# Fitting an antibody to a GCN5-related N-acetyltransferase

A tryptophan on a β-strand is the landmark of this site on the GCN5-related N-acetyltransferase from Haliscomenobacter. The site also includes a strand that runs into a proline-containing turn, and a helix rich in glutamate and arginine.

Target sequence: MITFRTASPQDEAAIAQLHAESWQKHYRGIFSDEYLDQQVVKERAEVWAERFAHPLESRHLILAENEGQLCGFACIELNEDPVFGTLLDNLHVSSHVQGQGIGAQLMQRAAQLAEAQHPGIGFYLWVLEENHKARMFYELMGAIIQEAVPHDNPDGGTSMVCRCIWHRTADVYKR

Starting antibody Fv: VH: EVQLVESGGGLVQPGGSLRLSCAASGFINYLGGMTWVRQAPGKGLEWVSVIWFGEGAFYADSVKGRFTISRHNSKNTLFLQMNSLRAEDTAVYYCARSGVKHGMHVWGQGTTVTVSS VL: DIQMTQSPSSLSASVGDRVTITCRASQSNPSGLNWYQQKPGKAPKLLIFANSKLHTGAPSRFSGSGSGTDFTLTISSLQPEDFATYYCQQGRGFLRTTFGQGTKLEIK

Predicted structure:
Amino acid sequence: MITFRTASPQDEAAIAQLHAESWQKHYRGIFSDEYLDQQVVKERAEVWAERFAHPLESRHLILAENEGQLCGFACIELNEDPVFGTLLDNLHVSSHVQGQGIGAQLMQRAAQLAEAQHPGIGFYLWVLEENHKARMFYELMGAIIQEAVPHDNPDGGTSMVCRCIWHRTADVYKR
Amino acid sequence: EVQLVESGGGLVQPGGSLRLSCAASGFINYLGGMTWVRQAPGKGLEWVSVIWFGEGAFYADSVKGRFTISRHNSKNTLFLQMNSLRAEDTAVYYCARSGVKHGMHVWGQGTTVTVSS
Amino acid sequence: DIQMTQSPSSLSASVGDRVTITCRASQSNPSGLNWYQQKPGKAPKLLIFANSKLHTGAPSRFSGSGSGTDFTLTISSLQPEDFATYYCQQGRGFLRTTFGQGTKLEIK
């Protein structure tokens, strides 16, 4: 049974692990094999250690658990962009529970939180241009591709990223 | 062509506050890291803080809890809010653009902060 | 934290000399090591990134080498404009990073 909750400091290690594993699986061929195989686990642990040690009121983290085990998370930055609104910074679901709609539920719950805090603004994310599966998922959720720009990747390379927007945060979860 | 211009430096008493700004041109079409680096008179470079799109903010231990890095509005402006200032915070403060493996390849000219009674 | 130790702290050299400056990191950094030049009253300039890659516009007489924890900046034939202070930096742009203490290169 899948349950959802807000993250706590005890979740740091599990979130960092899931983030790294998701990148190792889904960013193969986009990020370098050297980064994914040798660097990403330690680097994601360092990123999440800093985030939990220095929390921001604008950052919210929603978890999905399967029988008490972390299986997904979403991270948002409220009202991050004055034109496009709240940023969905991370959305990751464990490979063993994919295909059950957990990603959509996480994103919808994050958007509901964002709308409650900042009514009437937009919601957006950046997706790697080459991540065709993720782009299809967001477009099916109603996102519109606004623009594409270059981005410095964690592996030191440069990739094109697409801004995916919903004009209103409520459009993420209301049909 | 990326250009960075810092401002907001000045003379302040210990315990006071200042807000530094870094105006950037041309980087709105390029997502990466923005960094503050300082240099006390006659001393070396000291990394202060970075904000990197998608990864958040990181701070040197010497400033953690007192300084806050942020980006506002058009993403063309970087800020450093400095609270509880101390004499050892006296320095020229540079903003710089950085990439993960490319180093700090664009620098501003710096703004001077003096913390003195 | 990663500590960066440069050697020497200062040196004197003549125009035309071959100069080497070393940097030791307390632990390996997968993002590589960067080298900067700074002249008095000016902002630093990037010379070398990712251990050995020459930054666009930097003179070809500058080269970087090394891996793991031990790195070297070499100036093959010193020019008048090369008298400056040089810094190494362990380079993770979005994580904590440190500079070496600097090496001042003076005219003999």

All structures and effects on binding described here are computed rather than measured. Antibody residues carry H: for the heavy chain or L: for the light chain, while target residues have no prefix. Numbering is sequential along each chain.

## The heavy-chain loops and the strands around Trp126

Q: What happens when the starting design receives H:Gly54 to Met and H:Gly99 to Arg?

A: Predicted binding is much stronger, and this mutant becomes the current lead. In CDR-H2, position 54 trades a backbone hydrogen bond to Arg51 for packing against His151. In CDR-H3, where glycine only grazed Asp152, arginine forms a salt bridge with it and a hydrogen bond to Thr158. Both side chains plausibly fill unused space, but their contributions cannot be separated.

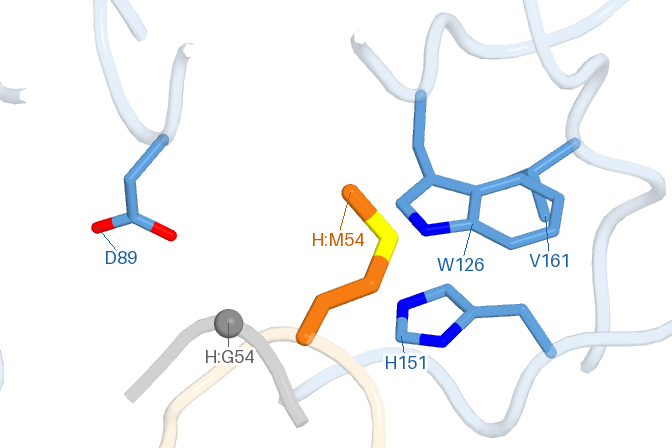
H:Gly54 to Met near Trp126 and His151, with the old side chain gray, the new one orange and target residues blue. The close-ups each come from a single predicted structure, whose polar contacts are dashed; the text counts only contacts that most of the models share.

Q: How does the lead respond to H:Tyr30 to Ile, H:Leu31 to Phe, H:Phe58 to Ile and L:Leu95 to Phe?

A: Predicted affinity decreases sharply. H:Ile30 loses the tyrosine's contact with Val149, and H:Ile58 keeps Glu50 but no longer reaches Val47. The new phenylalanines find partners, including Trp126 for H:Phe31 and Glu43 for L:Phe95, yet apparently cannot make up for the rings removed elsewhere.

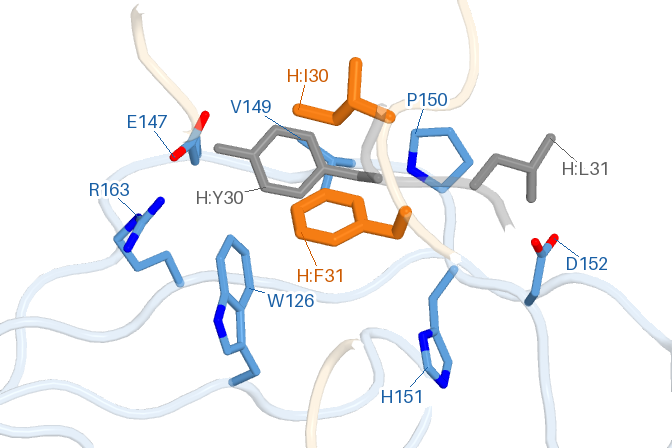
H:Leu31 to Phe and H:Tyr30 to Ile beside Trp126, Val149 and Pro150.

Q: What follows from H:Phe53 to Leu, H:Glu55 to Asp and L:Leu95 to Ile?

A: The set is predicted to boost binding and joins the current lead. H:Leu53 retains Trp126 and His151 while giving up Val161. H:Asp55 preserves the Arg44 salt bridge and adds a backbone hydrogen bond to Arg51, and L:Ile95 touches Glu46 as well as Val47. Similar chemistry in different shapes seems to fit better.

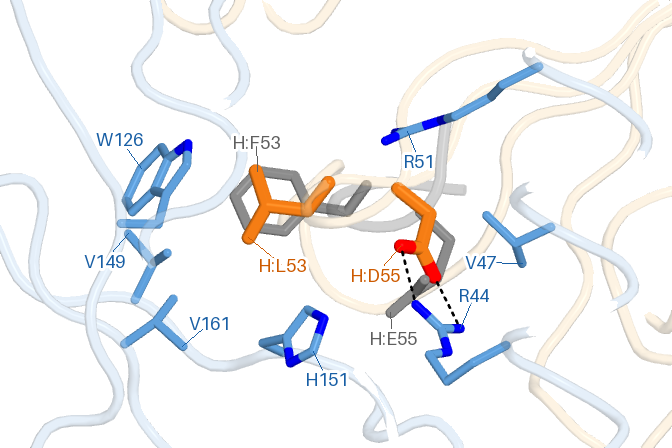
H:Glu55 to Asp and H:Phe53 to Leu with Arg44, Arg51, Trp126 and His151.

## Around Asp152 and the charged helix

Q: What is the effect of H:Tyr30 to Arg, H:Arg99 to Tyr, H:Lys101 to Arg and L:Arg92 to Leu?

A: Predicted binding is weaker. H:Arg30 abandons Trp126, Val149 and Arg163 and takes over the bonds to Asp152 and Thr158 that H:Tyr99 no longer makes. Uncharged L:Leu92 drops the Glu46 salt bridge. New hydrogen bonds from H:Arg101 to Gln39 and the Pro154 backbone appear insufficient to compensate.

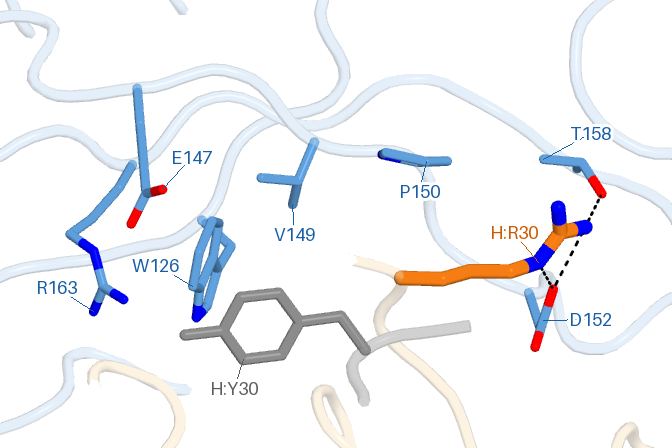
H:Tyr30 to Arg among Trp126, Asp152, Thr158 and Arg163.

Q: How do H:Arg99 to Lys and L:Phe94 to Gln fare?

A: Predicted affinity holds about level, so the lead stays. Lysine rests against Asp152 without the salt bridge or the Thr158 hydrogen bond, and L:Gln94 touches Pro154 instead of Glu43. The arginine's polar bonds therefore look dispensable here.

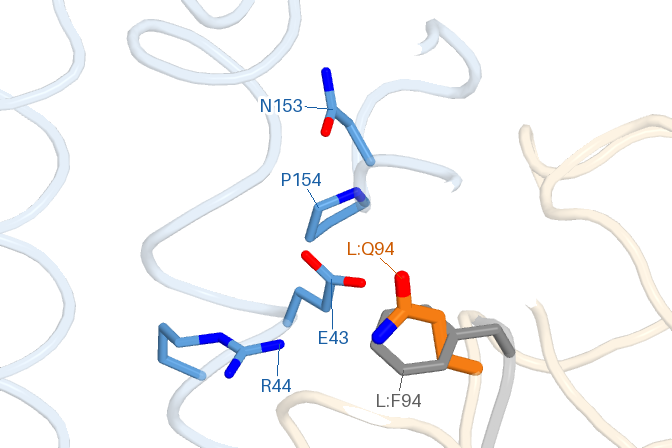
L:Phe94 to Gln near Glu43 and Pro154.

Q: What about H:Tyr30 to His together with H:Arg99 to His?

A: The pair is predicted to be harmless, but brings no gain and is not kept. H:His30 exchanges the tyrosine's partners for Pro150 and a hydrogen bond to Asp152. H:His99 loses the salt bridge but stays against Asp152 and bonds to the Gly156 backbone. H:Arg97 now pairs with Asp152, which may offset the loss.

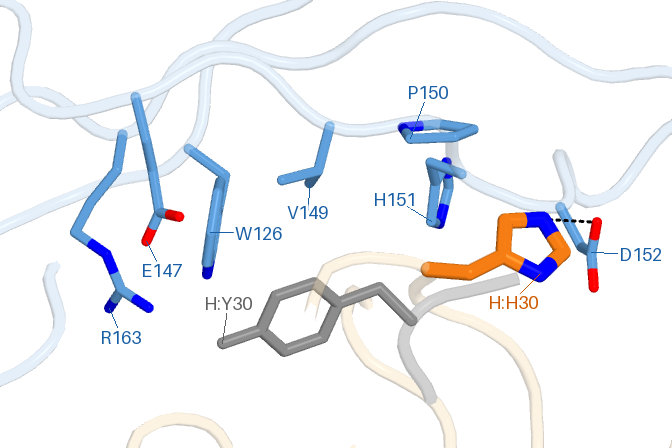
H:Tyr30 to His alongside Trp126, Pro150 and Asp152.

Q: Where do H:Tyr59 to Met and L:Ile95 to Leu take the design?

A: They are predicted to diminish binding. Local contacts do not explain why: H:Met59 skims Glu50 as the tyrosine did, and L:Leu95 still meets Glu46 and Val47. Elsewhere, the salt bridge from framework residue H:Lys64 to Glu50 disappears and H:Leu31 leaves Pro150, so the cost may be indirect.

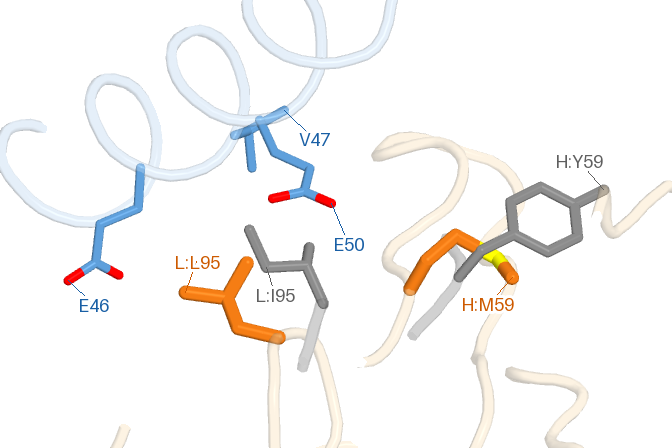
L:Ile95 to Leu and H:Tyr59 to Met with Glu46, Val47 and Glu50.

## The strand through Pro150 and His151

Q: What results from H:Tyr30 to Ile, H:Leu31 to Ser, H:Asp55 to Ser and H:Ser98 to Pro?

A: Predicted affinity decreases. H:Ile30 again has no lasting partner, the small H:Ser31 only brushes the strand where leucine lay against Pro150, and H:Ser55 forfeits the bonds to Arg44 and Arg51. H:Pro98, like the serine before it, hardly reaches Asp152. Lost packing and lost charge pairing are both plausible causes.

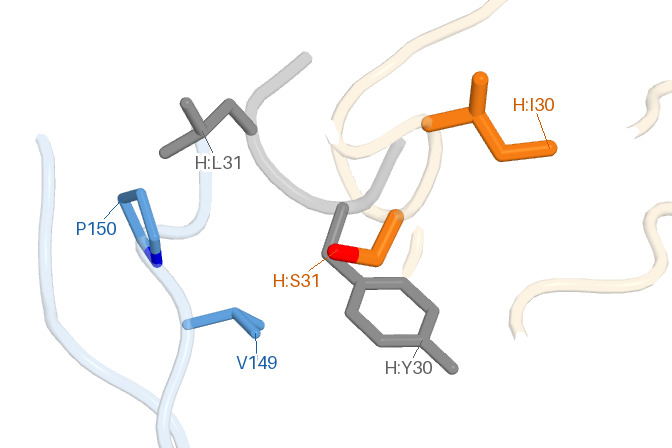
H:Leu31 to Ser and H:Tyr30 to Ile near Val149 and Pro150, with the old binder overlaid on the new pose.

Q: How does a mutant with H:Leu31 to Ile, H:Leu53 to Ile, H:Val100 to Thr and L:Arg92 to Ser compare?

A: Its predicted binding is weaker than the lead's. H:Ile31 adds His151 to its Pro150 contact, but H:Ile53 loses His151, H:Thr100 loses Gly156, and L:Ser92 lacks the salt bridge to Glu46. Several small losses may add up, and no single change can be blamed.

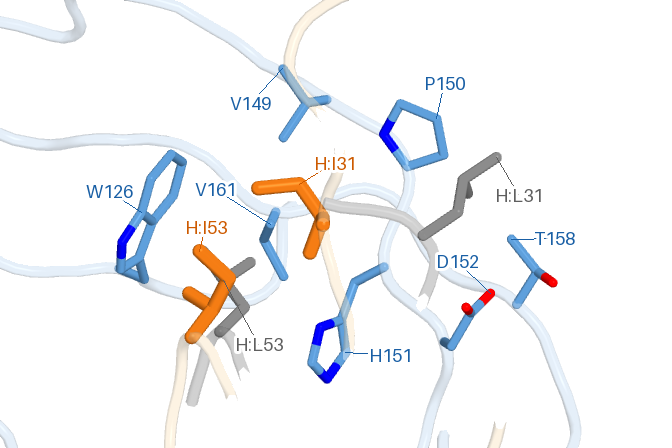
H:Leu31 to Ile and H:Leu53 to Ile around Trp126, Pro150 and His151.

Q: What do H:Met54 to Leu and L:Arg92 to His do?

A: They leave predicted binding essentially unchanged and are not carried forward. H:Leu54 keeps His151 and also reaches Trp126, so another hydrophobic side chain seems acceptable there. L:His92 loses the Glu46 salt bridge, suggesting that this bridge alone does not explain the earlier setbacks.

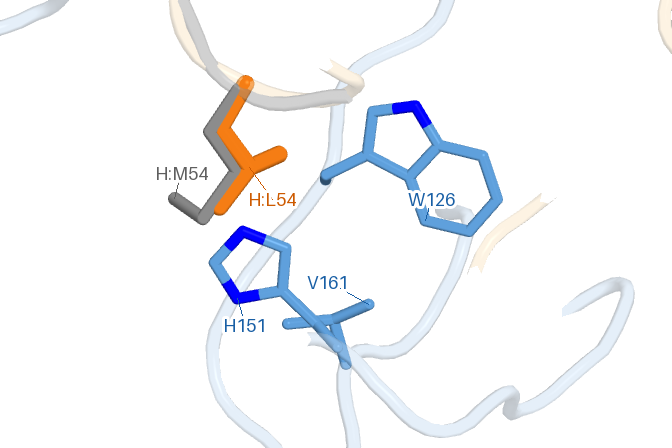
H:Met54 to Leu beside Trp126, His151 and Val161.

## CDR-H3 and CDR-L3 between the turn and the helix

Q: What comes of H:Gly32 to His, H:Arg99 to Gln, H:Val100 to His and L:Phe94 to Lys?

A: Predicted affinity is about the same, and the lead stands. H:His32 makes no stable contact, and H:Gln99 touches Asp152 without arginine's polar bonds. H:His100 leaves Gly156 to lie along Asp152, Asn153 and Pro154, bonding to Asp152 through its own backbone. L:Lys94 gives up Glu43 and sits near the like-charged Arg44. Gains and losses may cancel.

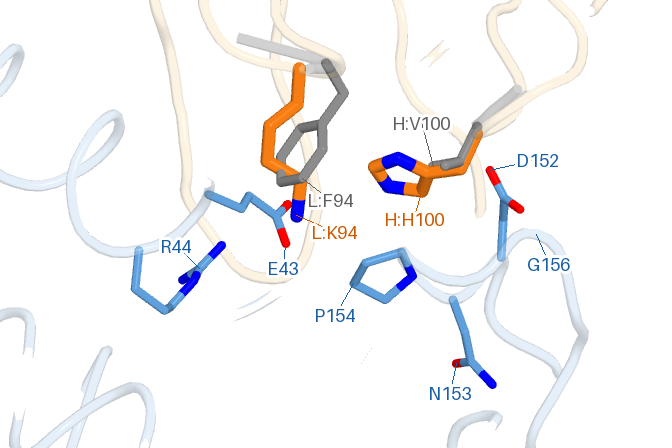
H:Val100 to His and L:Phe94 to Lys with Arg44, Asp152 and Pro154.

Q: And H:Lys101 to Tyr, L:Arg92 to Asn and L:Phe94 to Asn?

A: This combination is predicted to be harmful. H:Tyr101 engages more than lysine did, bonding to Gln39 and covering Asp155 and Gly156. However, the short asparagines lose the Glu46 salt bridge and the Glu43 packing, while H:Asp55 ends up near Glu43, another negative charge. A poorer fit along the helix probably outweighs the gain at the turn.

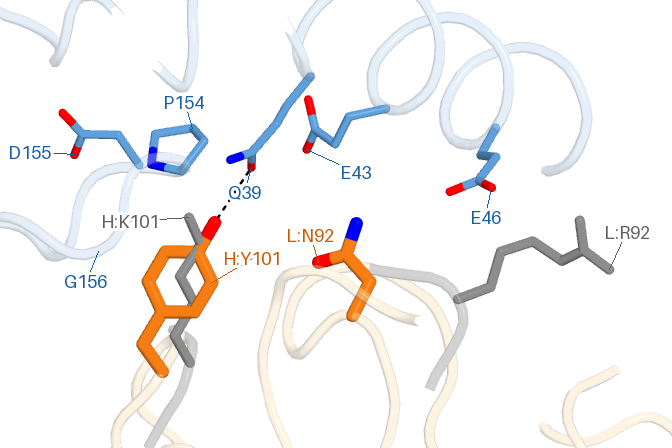
H:Lys101 to Tyr and L:Arg92 to Asn near Gln39, Glu46 and Asp155.

Q: What happens with H:Leu53 to Ile, L:Gly93 to Ala, L:Phe94 to Tyr and L:Arg96 to Gly?

A: Predicted binding scarcely moves, and the mutant is set aside. H:Ile53 keeps Trp126 and His151, L:Ala93 stays clear of the target, and L:Tyr94 adds Pro154 to its Glu43 contact. The salt bridges from L:Arg96 to Glu50 and from L:Arg92 to Glu46 both vanish. Such pairs may contribute little, since water competes for surface charges.

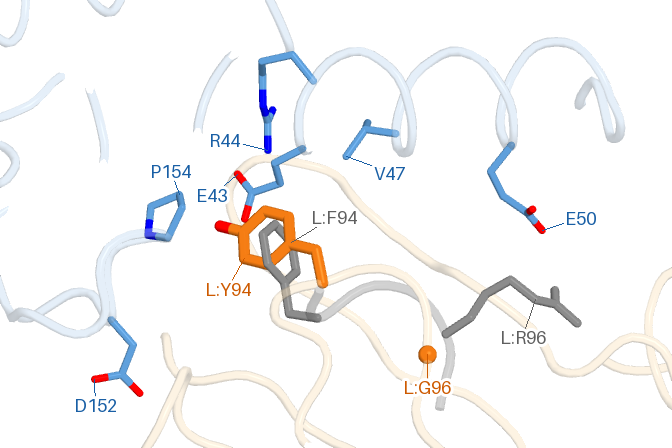
L:Phe94 to Tyr and L:Arg96 to Gly with Glu43, Glu50 and Pro154.

Q: How does the design respond to H:Tyr30 to Ile plus H:Lys101 to Thr?

A: Together they are predicted to diminish binding. H:Thr101 settles against Gly156, whereas lysine only skirted the turn. H:Ile30 loses the packing with Trp126 and Val149 and the hydrogen bond to Arg163. Every mutant carrying this isoleucine falls behind, making it the likelier cause, although it is never tested alone.

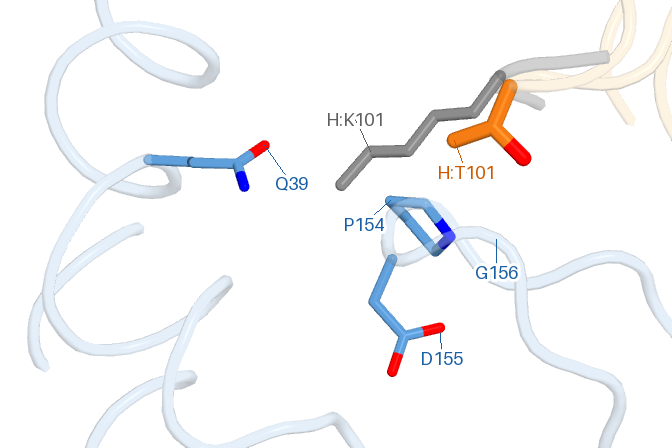
H:Lys101 to Thr beside Pro154, Asp155 and Gly156.

## The backbone from Pro150 to Gly156

Q: What is the outcome of H:Leu31 to Ile, H:Val100 to Thr, L:Ser31 to Asn and L:Gly93 to Ser?

A: Predicted affinity increases, and all four changes enter the current lead. Where leucine touched Pro150, H:Ile31 nestles against Trp126, Val149 and His151 and forms backbone-to-backbone hydrogen bonds with Pro150 and Asp152. H:Thr100 keeps valine's contacts and adds a hydrogen bond to the Asn153 backbone. Neither light-chain position holds a target contact, before or after.

Isoleucine's preference for extended backbones may aid strand pairing, and threonine offers valine's shape with a hydroxyl. Yet both appear without these bonds in an earlier mutant with weaker predicted binding, so their value seems to depend on the accompanying changes.

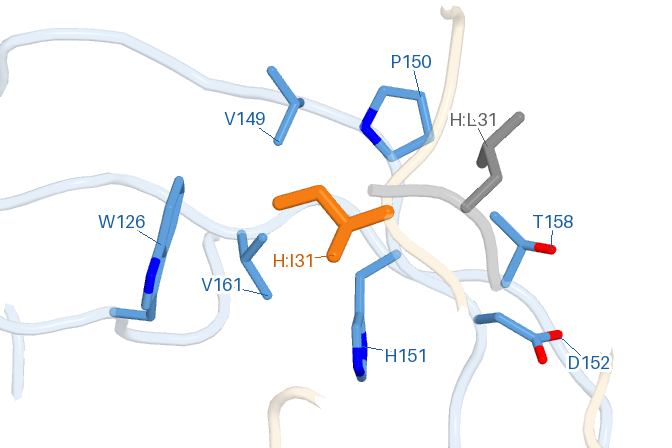
H:Leu31 to Ile with Trp126 and the strand from Val149 to Asp152.

Q: What follows from H:Thr100 to Val, L:Pro30 to Gly and L:Arg92 to His?

A: Predicted binding is weaker. H:Val100 retains Pro154 but loses Gly156 and the Asn153 hydrogen bond, and H:Ile31 loses its backbone bond to Asp152. L:Pro30 had only grazed Gln39, and L:Arg92 has no steady partner in this lead. That points toward the threonine, although glycine could also loosen CDR-L1.

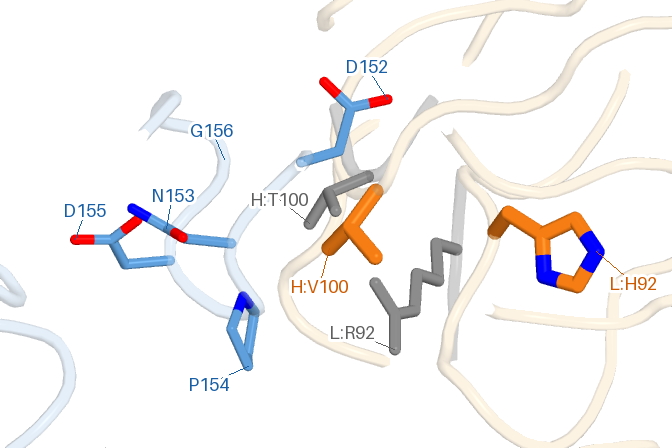
H:Thr100 to Val and L:Arg92 to His with Asn153, Pro154 and Gly156.

Q: How do H:Asn29 to Leu, H:Ile31 to Leu, H:Met54 to Leu and L:Ile95 to Leu fare?

A: They are predicted to be harmful, and the antibody shifts on the target. H:Leu31 still touches the strand but loses the backbone pairing. In the lead, H:Met54 now reaches Trp23, Phe31, Leu128, His151 and Pro154, whereas leucine meets only Trp126 and His151. H:Leu29 drops a faint Pro150 contact, and L:Leu95 moves from Glu46 to Val47. Since H:Leu54 is tolerated in an earlier mutant, any advantage of the flexible methionine probably depends on the pose.

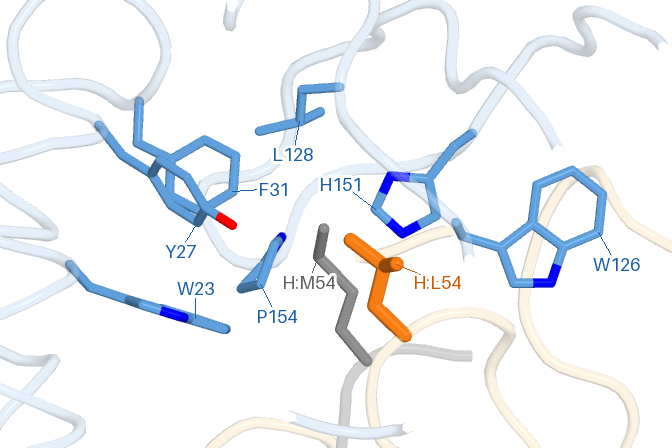
H:Met54 to Leu among Trp23, Phe31, Trp126, Leu128 and His151.

## The whole interface

The best design overall is the lead that gains H:Ile31, H:Thr100, L:Asn31 and L:Ser93 on top of H:Leu53, H:Met54, H:Asp55, H:Arg99 and L:Ile95. Its predicted binding is much stronger than the starting design's, and its interface is modelled with confidence.

Final sequence: VH: EVQLVESGGGLVQPGGSLRLSCAASGFINYIGGMTWVRQAPGKGLEWVSVIWLMDGAFYADSVKGRFTISRHNSKNTLFLQMNSLRAEDTAVYYCARSRTKHGMHVWGQGTTVTVSS VL: DIQMTQSPSSLSASVGDRVTITCRASQSNPNGLNWYQQKPGKAPKLLIFANSKLHTGAPSRFSGSGSGTDFTLTISSLQPEDFATYYCQQGRSFIRTTFGQGTKLEIK

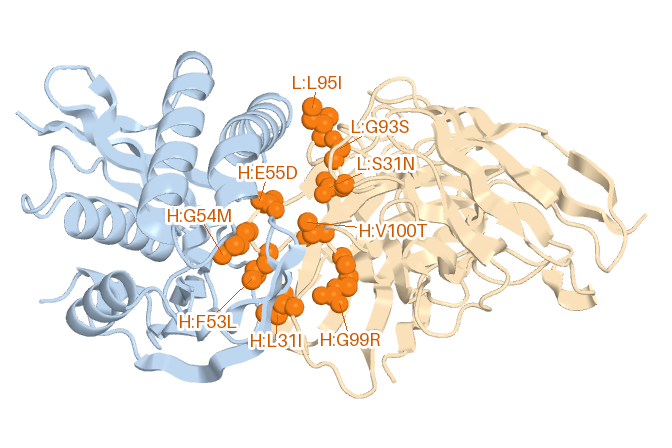
The whole final complex, with the target pale blue, the binder pale orange and side chains that differ from the start as orange spheres.

The predictions favor a hydrophobic heavy-chain core: H:Ile31 paired with the target strand, H:Leu53 against Trp126 and His151, and H:Met54 reaching toward Trp23 and Phe31. Beside it, they favor a ring capable of hydrogen bonding, as in H:Tyr30 or H:His30, and H:Thr100 at the turn. H:Arg99 covers Asp152, though lysine, histidine and glutamine also appear acceptable.

Along the helix, the favored arrangement has acidic H:Asp55 facing Arg44, aromatic H:Phe58 and H:Tyr59 near Glu50, and branched L:Ile95 against Glu46. The framework takes part too, with H:Lys64 pairing with Glu50 and H:Ser74 bonding to Asp81. L:Phe94 and the light-chain salt bridges look more replaceable.

The predictions argue against isoleucine in place of H:Tyr30, against shrinking heavy-chain positions 31 and 55 to serine, and against combinations that disturb the backbone hydrogen bonds from Pro150 to Asn153. Because every mutant combines changes, these preferences are inferences that hold best in the context of this design.